Our target is a CheW-like domain-containing protein from Nitrospirota.

Here is the target sequence: MVEETVHLVTFLVGAEEYGLDINAITEVVRPLKITPLPKMPAFIEGVINLRGVIIPVVDLRNRFELHTVKNDPRVMRMVITRGAVPAEGTSPGLLGLVVDRVNEVIHVPKQAIDPAPEAATGRQAGFITGMGKVGDRLIILLGIGRILSRQERTALAEAGNA

And here is the starting nanobody, numbered straight along its chain: EVQLVESGGGLVQAGGSLRLSCAASGRTSNVFAMGWFRQAPGKERTFVARIFAEADLPYYADSVKGRFTISRDNAKNTVYLQMNSLKPEDTAIYYCAALDLRKNGKDYEYWGQGTQVTVSS

Structure prediction before any mutation:
């Protein structure tokens, strides 16, 4: 009998391994030129042009305040996601995430996912939906709808209208 | 518009192998992922495998992981499904499908006509 599983793309941000549901990921690309734009909220590094689609980008190291490890540009990736921002008009609602390295796709049984231990770091745990233990690895699960706060989604939408 | 054409299906004995191909034509620059689905007689269409256009991050349904391998040739806009250790329960019509970067949705936008795979015991 096949157990219900979550299919995650895993990646490094700083020293820790994170996972995001593969169905929230549109593509993984090598770093594209990020163009800073005026009037963008500070949490947005800028925009990229992916095959004619303009996509705002967040650097997860900056967002998670994890600057303890020097990155290697050769392995850095942009994870292009859908679901963190609303789709509007001709915009497909994409958000790019800069990560230190993309590792692999894993299948994790749902029963191997524990609730996030949020009490000690509530403001920093909002984007975490759970913790997956896979062998000796601890995978911090991100929720696509929780990567940005409601206030941040509103600020980004307001900047796009300007 | 993207057109998808599958090939490579056929009859094979259990334990055998087949390689399916799916050639994409048209506005393929908008395709970000391609995959395979299958539909057994009287059953719902189910996911088999998917691969991104640029990242080498294939992923599979649990029922085929370890037996099937999805790969791509971007120069030919073609995706392959290598099916090994085939079982009678793999008997189905196999459909190629593609996701469009510019569309808002999780549903595959483009579908091929299907190719029959029959695995005899």
């Amino acid at each position: 009998m096949v157990e219900e599983t979550v299919h995650l793309v895993t990646f490094l941000v700083g020293a820790e391994e994170y996972g995001l549901d593969i169905n929230a990921i549109t593509e993984v690309v090598r770093p594209l030129k990020i163009t800073p734009l005026p009037k963008m909220p500070a949490f947005i590094e800028g925009v990229i042009n992916l095959r004619g689609v303009i996509i705002p980008v967040v650097d997860l190291r900056n967002r998670f305040e994890l600057h303890t490890v020097k990155n290697d540009p050769r392995v850095m990736r942009m994870v292009i996601t859908r679901g963190a921002v609303p789709a509007e008009g001709t915009s497909p609602g994409l958000l790019g995430l800069v990560v230190d390295r993309v590792n692999e796709v894993i299948h994790v049984p749902k029963q191997a996912i524990d609730p996030a231990p949020e009490a000690a770091t509530g403001r920093q745990a909002g984007f975490i939906t759970g913790m997956g233990k896979v062998g000796d690895r601890l995978i911090i699960l991100l929720g696509i709808g929780r990567i940005l706060s409601r206030q941040e989604r509103t600020a980004l939408a307001e900047a796009g209208n300007a | 518009e993207v057109q998808l054409v599958e090939s490579g299906g056929g009859l094979v004995q259990a334990g055998g192998s087949l390689r399916l191909s799916c050639a994409a034509s048209g506005r393929t620059s908008n395709v970000f992922a391609m995959g395979w689905f299958r539909q057994a007689p009287g059953k719902e269409r189910t996911f088999v495998a998917r691969i991104f256009a640029e990242a080498d991050l294939p992923y599979y349904a649990d029922s085929v992981k370890g037996r099937f391998t999805i790969s791509r040739d971007n120069a030919k806009n073609t995706v392959y499904l290598q099916m090994n250790s085939l079982k009678p329960e793999d008997t189905a019509i196999y459909y190629c499908a593609a996701l469009d970067l510019r569309k808002n949705g999780k549903d595959y936008e483009y579908w091929g006509q299907g190719t029959q795979v029959t695995v005899s015991s």

Every structure and binding outcome you will meet comes from a prediction, and none has been measured in the lab.

We begin with F32L/Y59W, which by the model's reckoning is a weaker binder than the starting design. In CDR1, the binder's F32 only grazes target E27 and R51, while leucine rests against R51. In CDR2, tryptophan keeps the tyrosine's contacts with target H7, I22 and V105 and adds a hydrogen bond to H7. That looks like a gain, so the contacts don't explain the drop.

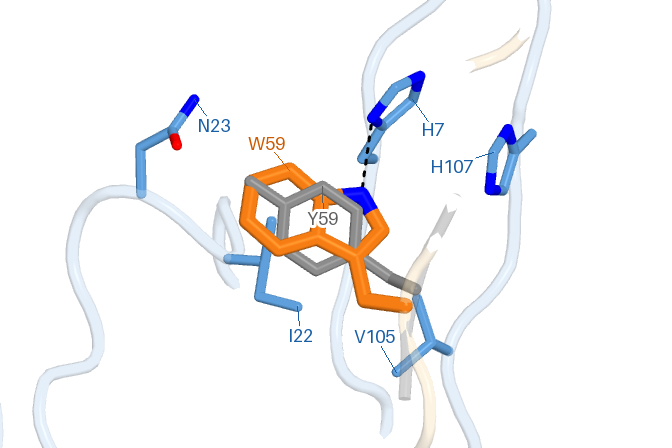
Here is Y59W near target H7, I22 and V105, with the old side chain in gray, the new one in orange and the target's residues in blue. In every panel, a dashed line is a polar contact in that particular model; the discussion ignores those that don't recur across predictions.

Now take F32H alone. The prediction places it below the starting design. Histidine sits more closely against target E27 and R51 than phenylalanine does, and the backbone of binder S29 gains a hydrogen bond to R51. Again, added contact does not account for the result.

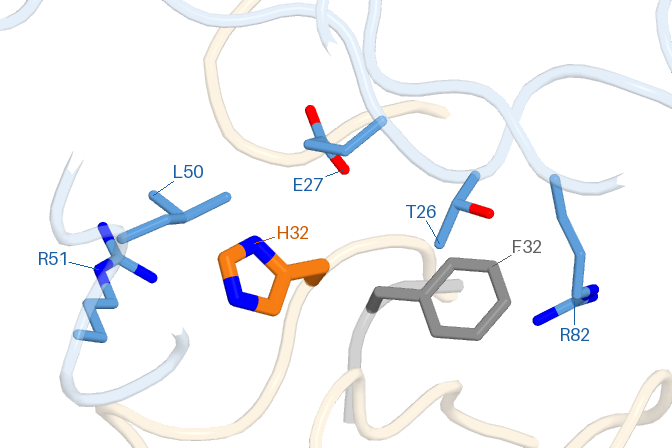
F32H is shown with target T26, E27, L50 and R51.

Carrying Y59H/R102S, the binder is predicted to hold the target more strongly than the starting design does. Histidine gives up target V105, stays against H7 and I22, and hydrogen-bonds to H7, as framework residue D62 now does too. In CDR3, serine loses the arginine's bond to the target R51 backbone and only brushes V53. A better polar network around H7 may be the reason, though we can't separate the swaps. We carry both forward.

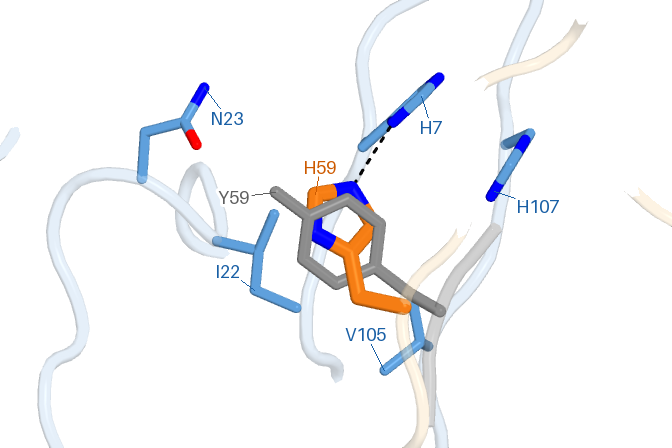
Y59H appears beside target H7, I22 and V105.

Next comes A53R/N104S, which the model reckons a weaker binder than the best design so far. The backbone of A53, in CDR2, hydrogen-bonds to target E27, on a strand. You might expect arginine to pair with that glutamate, but it finds no lasting contact. In CDR3, position 104 trades contact with target A87 for a backbone bond to R82. Losing the hold on E27 is a plausible cost.

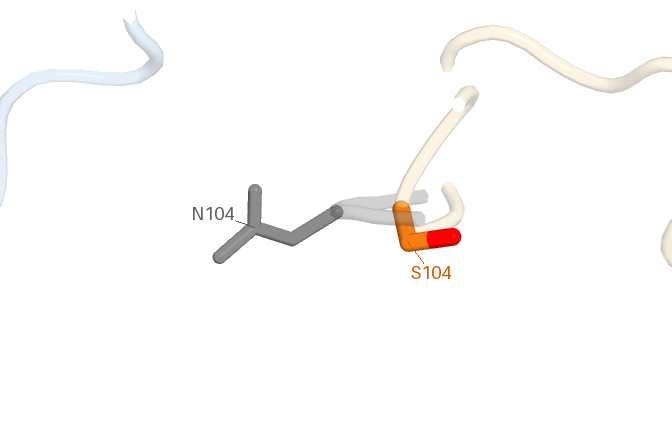
This is N104S, with the old binder laid onto the new pose and no target residue near enough to draw.

With L101Y, the prediction falls far below the best design so far. In that design, this CDR3 leucine lies against target T26. Tyrosine reaches E27, L50, R51, V53 and L94, but the backbones of binder A53 and E54 lose their bonds to E27. The larger ring may win its contacts by pushing CDR2 off the strand.

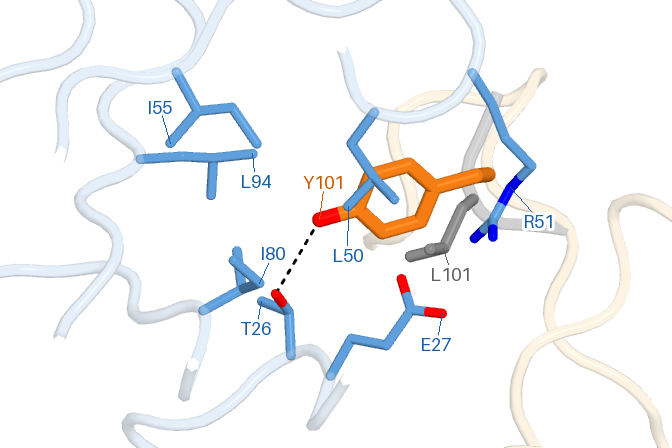
L101Y is drawn near target T26, E27, L50, R51 and L94, with the old binder laid onto the new pose.

Carrying F32N/L101Y, the binder makes a weaker modelled interaction than the best design so far. Asparagine gives up the phenylalanine's contacts with target L50 and R51 and bonds to the T26 backbone, while tyrosine settles against L50, V53 and L94. The drop is smaller than with L101Y alone, perhaps because asparagine leaves more room, but binder A53 and E54 still lose their backbone bonds to E27.

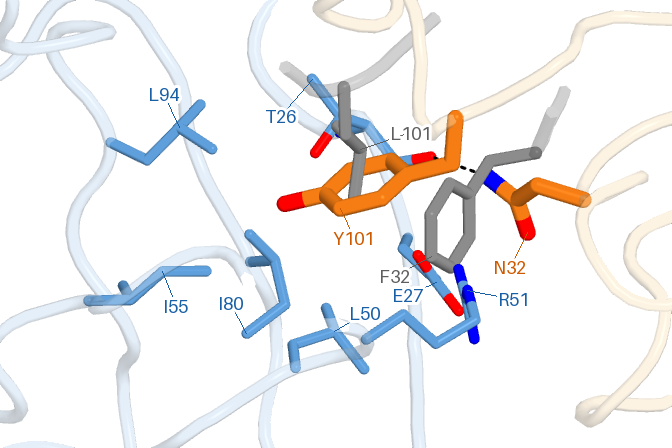
F32N/L101Y is shown among target T26, E27, L50, R51 and L94.

By the model's reckoning, F52N/L101Y is a far weaker binder than the best design so far. F52, in CDR2, normally covers target I22, I25, T26 and E27, and a small polar amide is a poor substitute on those isoleucines. But this complex can't be placed reliably, and L101Y is already costly alone, so we can't assign F52N its share.

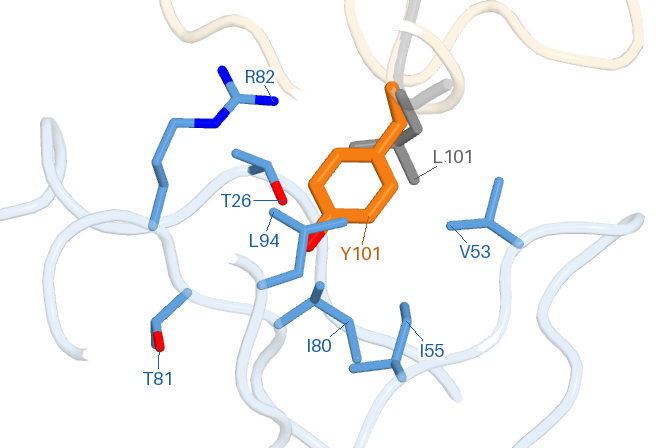
L101Y is seen near target T26, V53 and L94, with the variant laid onto the earlier design's pose.

What about F32N by itself? The prediction puts it below the best design so far. Phenylalanine touches target E27, L50 and R51, and asparagine keeps only E27. Binder L57 picks up target V9 and binder N104 bonds to R82, but the backbone bonds from A53 and E54 to target E27 disappear, which may outweigh those gains.

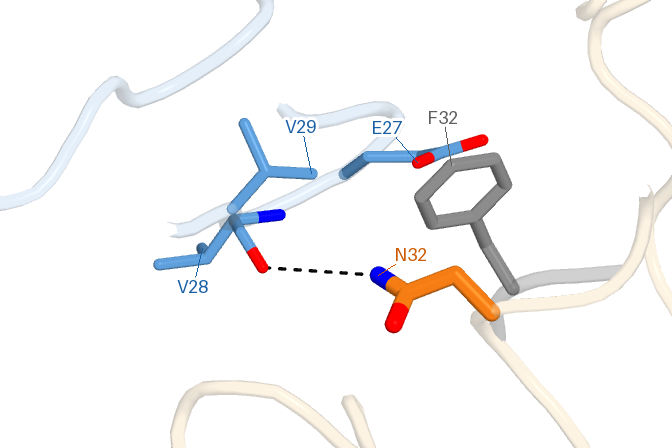
F32N is drawn with target E27, V28 and V29, with the old binder laid onto the new pose.

With F52Y/S102K, the expected interaction is far weaker than that of the best design so far. Tyrosine adds a hydroxyl to the ring covering target I22 and I25, and lysine puts a charge where serine skims V53. Either could be unwelcome beside hydrophobic side chains, but the model offers no trustworthy arrangement to inspect.

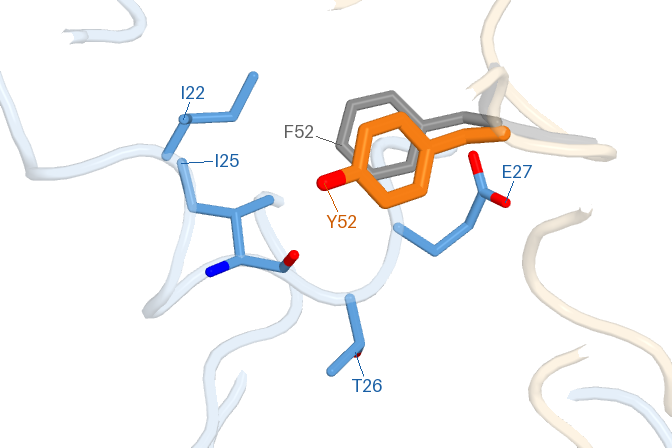
F52Y sits by target I22, I25, T26 and E27, with the variant laid onto the earlier design's pose.

Now consider F32N/N104S, which the model makes a stronger binder than the best design so far. Asparagine replaces the ring's contacts with hydrogen bonds to the target's T26 backbone and to R51. Serine, in place of the asparagine against target A87, only skims R82, A87, S91 and P92, and binder L101 gains contact with R51. Remember that F32N alone loses ground. The smaller residue at 104 seems to let the loops settle so that N32 can use its amide. We keep both swaps.

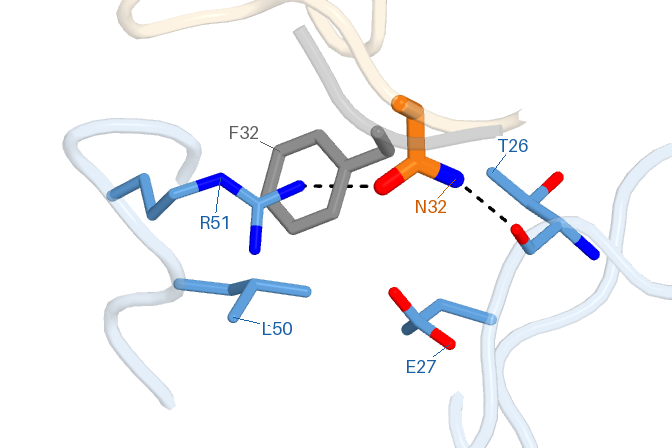
Here F32N faces target T26, E27, L50 and R51.

The prediction for N32Y/H59Y lands far below the best design so far. These swaps remove the amide linking target T26 and R51, and the histidine bonded to target H7. No dependable complex emerges. Since the starting design accommodates tyrosine at 59, I suspect position 32 or the combination, but that is an inference.

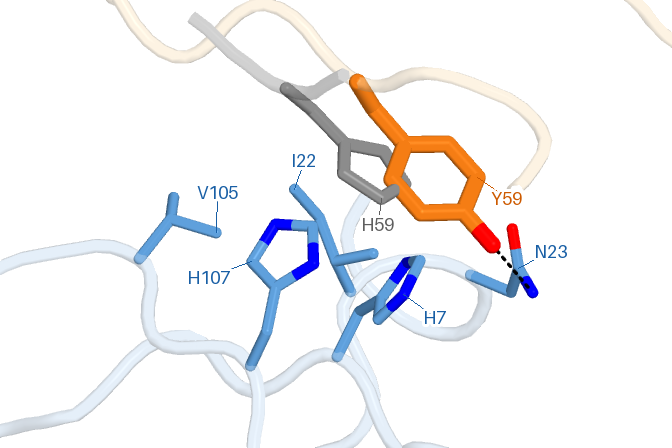
H59Y is shown with target H7, I22 and V105.

Carrying G105P, the binder forms a stronger predicted interaction than the best design so far. Glycine and proline at this CDR3 position both just graze target R82, so contacts don't explain it. Proline restricts the backbone where glycine leaves it free, and may steady the loop in a useful shape. This swap stays.

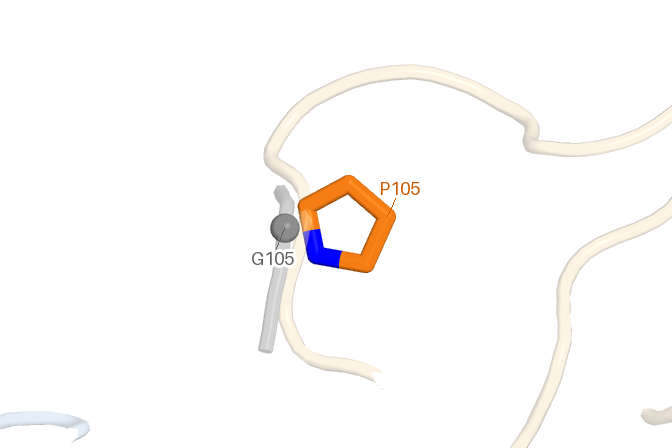
This is G105P, with no target residue close enough to be drawn.

By the model's reckoning, S29I/L57I binds far more weakly than the best design so far. In CDR1, serine's faint contact with target R51 vanishes with isoleucine. In CDR2, leucine lies across target V28, E104 and V105, whereas isoleucine meets V102 and E104. Binder N32 and R50 also lose their bonds to the target backbone. Isoleucine branches closer to the main chain, which could shift the fit, though either swap might be responsible.

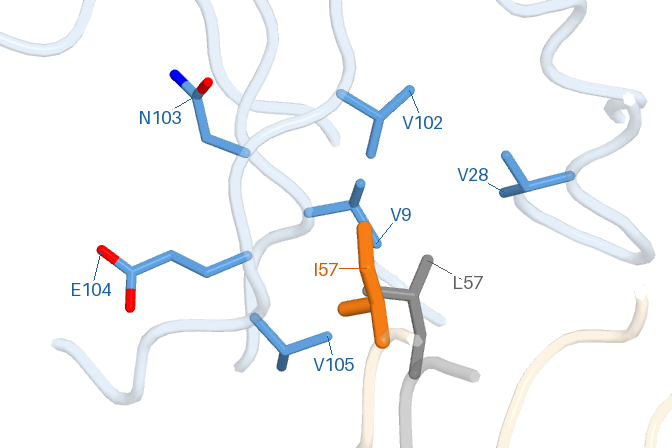
L57I is drawn among target V28, V102, E104 and V105.

For V31D/N32K, the prediction is far below the best design so far. Aspartate turns a glancing contact with target R51 into a salt bridge. But lysine, next door in CDR1, loses the asparagine's hydrogen bonds and brings a positive charge near that same arginine. Binder R50 and A53 also lose their bonds to target I22, I25 and E27. The salt bridge apparently can't pay for all that.

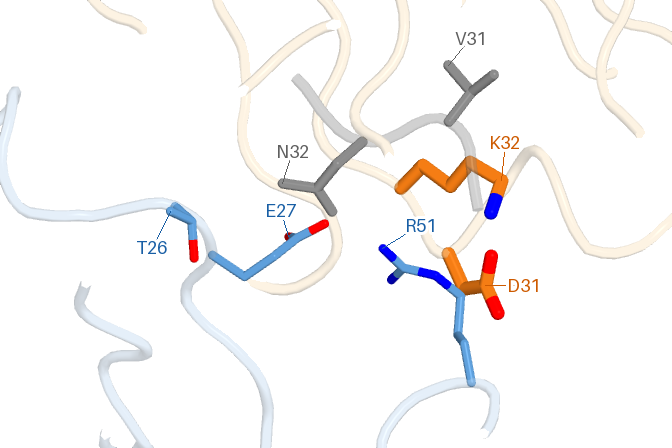
V31D/N32K appears with target T26, E27 and R51.

With A55D/H59V, the modelled interaction is far weaker than that of the best design so far. A55, in CDR2, bonds through its backbone to target E27 and nestles against V28, so aspartate would put an acid beside another acid and a hydrophobic side chain. Valine can't reproduce histidine's bond to target H7. Both explanations are tentative, because the model can't settle on a complex.

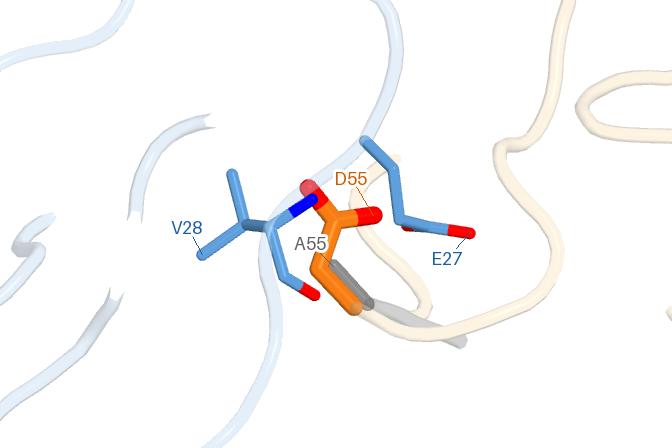
A55D is shown by target E27 and V28, with the variant laid onto the earlier design's pose.

The model reckons R50K about as good a binder as the best design so far. This CDR2 arginine hydrogen-bonds to the backbone of target I22 and I25, while lysine only brushes I22, N23 and I25. So those bonds seem dispensable, at least with another long, positive side chain in place. With no clear gain, we keep arginine.

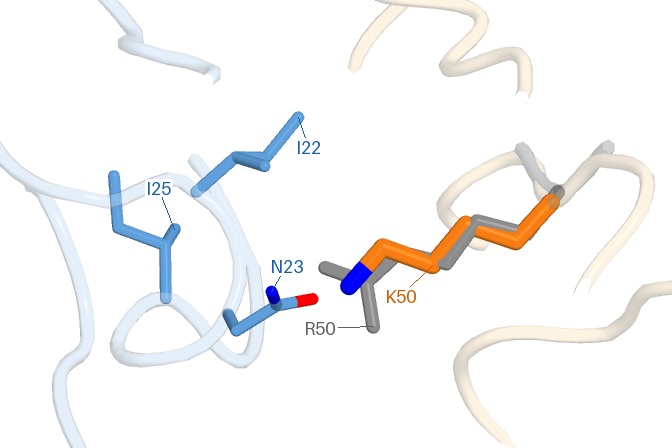
R50K lies next to target I22, N23 and I25.

The prediction places L57F/L101Y far below the best design so far. Phenylalanine leaves the leucine's patch of target V28, E104 and V105 for V102. Tyrosine keeps L50 and V53 and adds E27 and L94, but loses R51. Binder N32 also loses its bond to R51, and binder R50 its bonds to I22 and I25. The rings may be too bulky, which fits what we saw with L101Y alone.

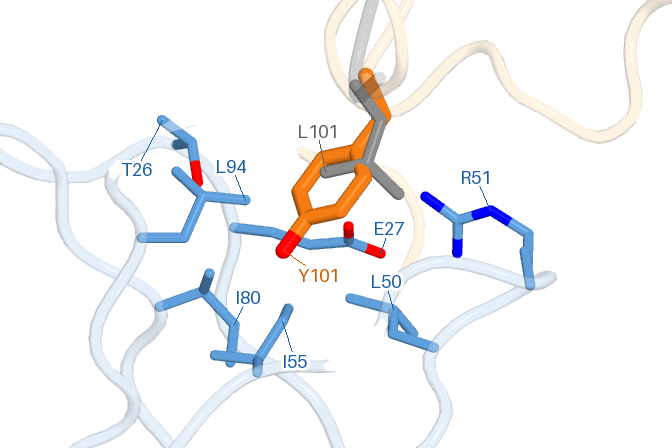
L101Y is drawn with target E27, L50, R51 and L94.

Carrying A53W/H59Y, the binder is expected to interact far more weakly than the best design so far. Tryptophan, like arginine earlier, loses the alanine's backbone bond to target E27 and finds no stable partner. Tyrosine keeps the bond to target H7 and adds V105, while binder N32 and R50 lose bonds to R51, I22 and I25. Bulk at 53 looks the likelier problem, although it isn't tested alone.

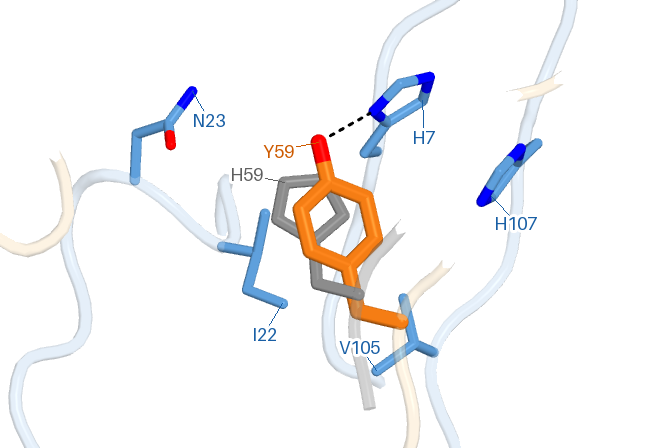
H59Y is seen against target H7, I22 and V105.

That leaves F32N/Y59H/R102S/N104S/G105P as our best design overall, with a confidently modelled interface and predicted binding far better than at the start.

Here is its sequence: EVQLVESGGGLVQAGGSLRLSCAASGRTSNVNAMGWFRQAPGKERTFVARIFAEADLPHYADSVKGRFTISRDNAKNTVYLQMNSLKPEDTAIYYCAALDLSKSPKDYEYWGQGTQVTVSS

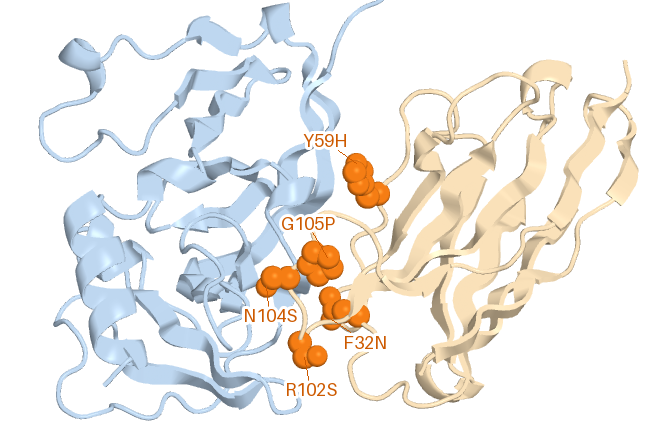
The whole final complex has the target in pale blue, the binder in pale orange and the side chains that differ from the start as orange spheres.

So what does this target want? The predictions favor a CDR2 that lies along the target strand around E27, with the backbones of binder A53, E54 and A55 bonded to that glutamate and E54 forming a salt bridge to target R51. They favor keeping alanine at 53 and 55, phenylalanine at 52 over target I22 and I25, and leucine at 57 over V28 and V105. At binder position 50, arginine and lysine serve about equally.

Around that core, they favor compact polar residues: histidine at 59, joining binder D62 at target H7, and asparagine at 32, linking target T26 and R51, provided serine accompanies it at 104. In CDR3, they favor leucine at 101 against target L50, R51 and V53, serine at 102 as tested alongside H59, and proline at 105.

The clearest thing to avoid is tyrosine at 101. Swaps made in pairs also caution against bulk at 53, replacing F52 or L57, an acid at 55 and a positive charge at 32. Above all, in these predictions, extra side-chain contacts do not make up for losing the binder's backbone bonds to target E27.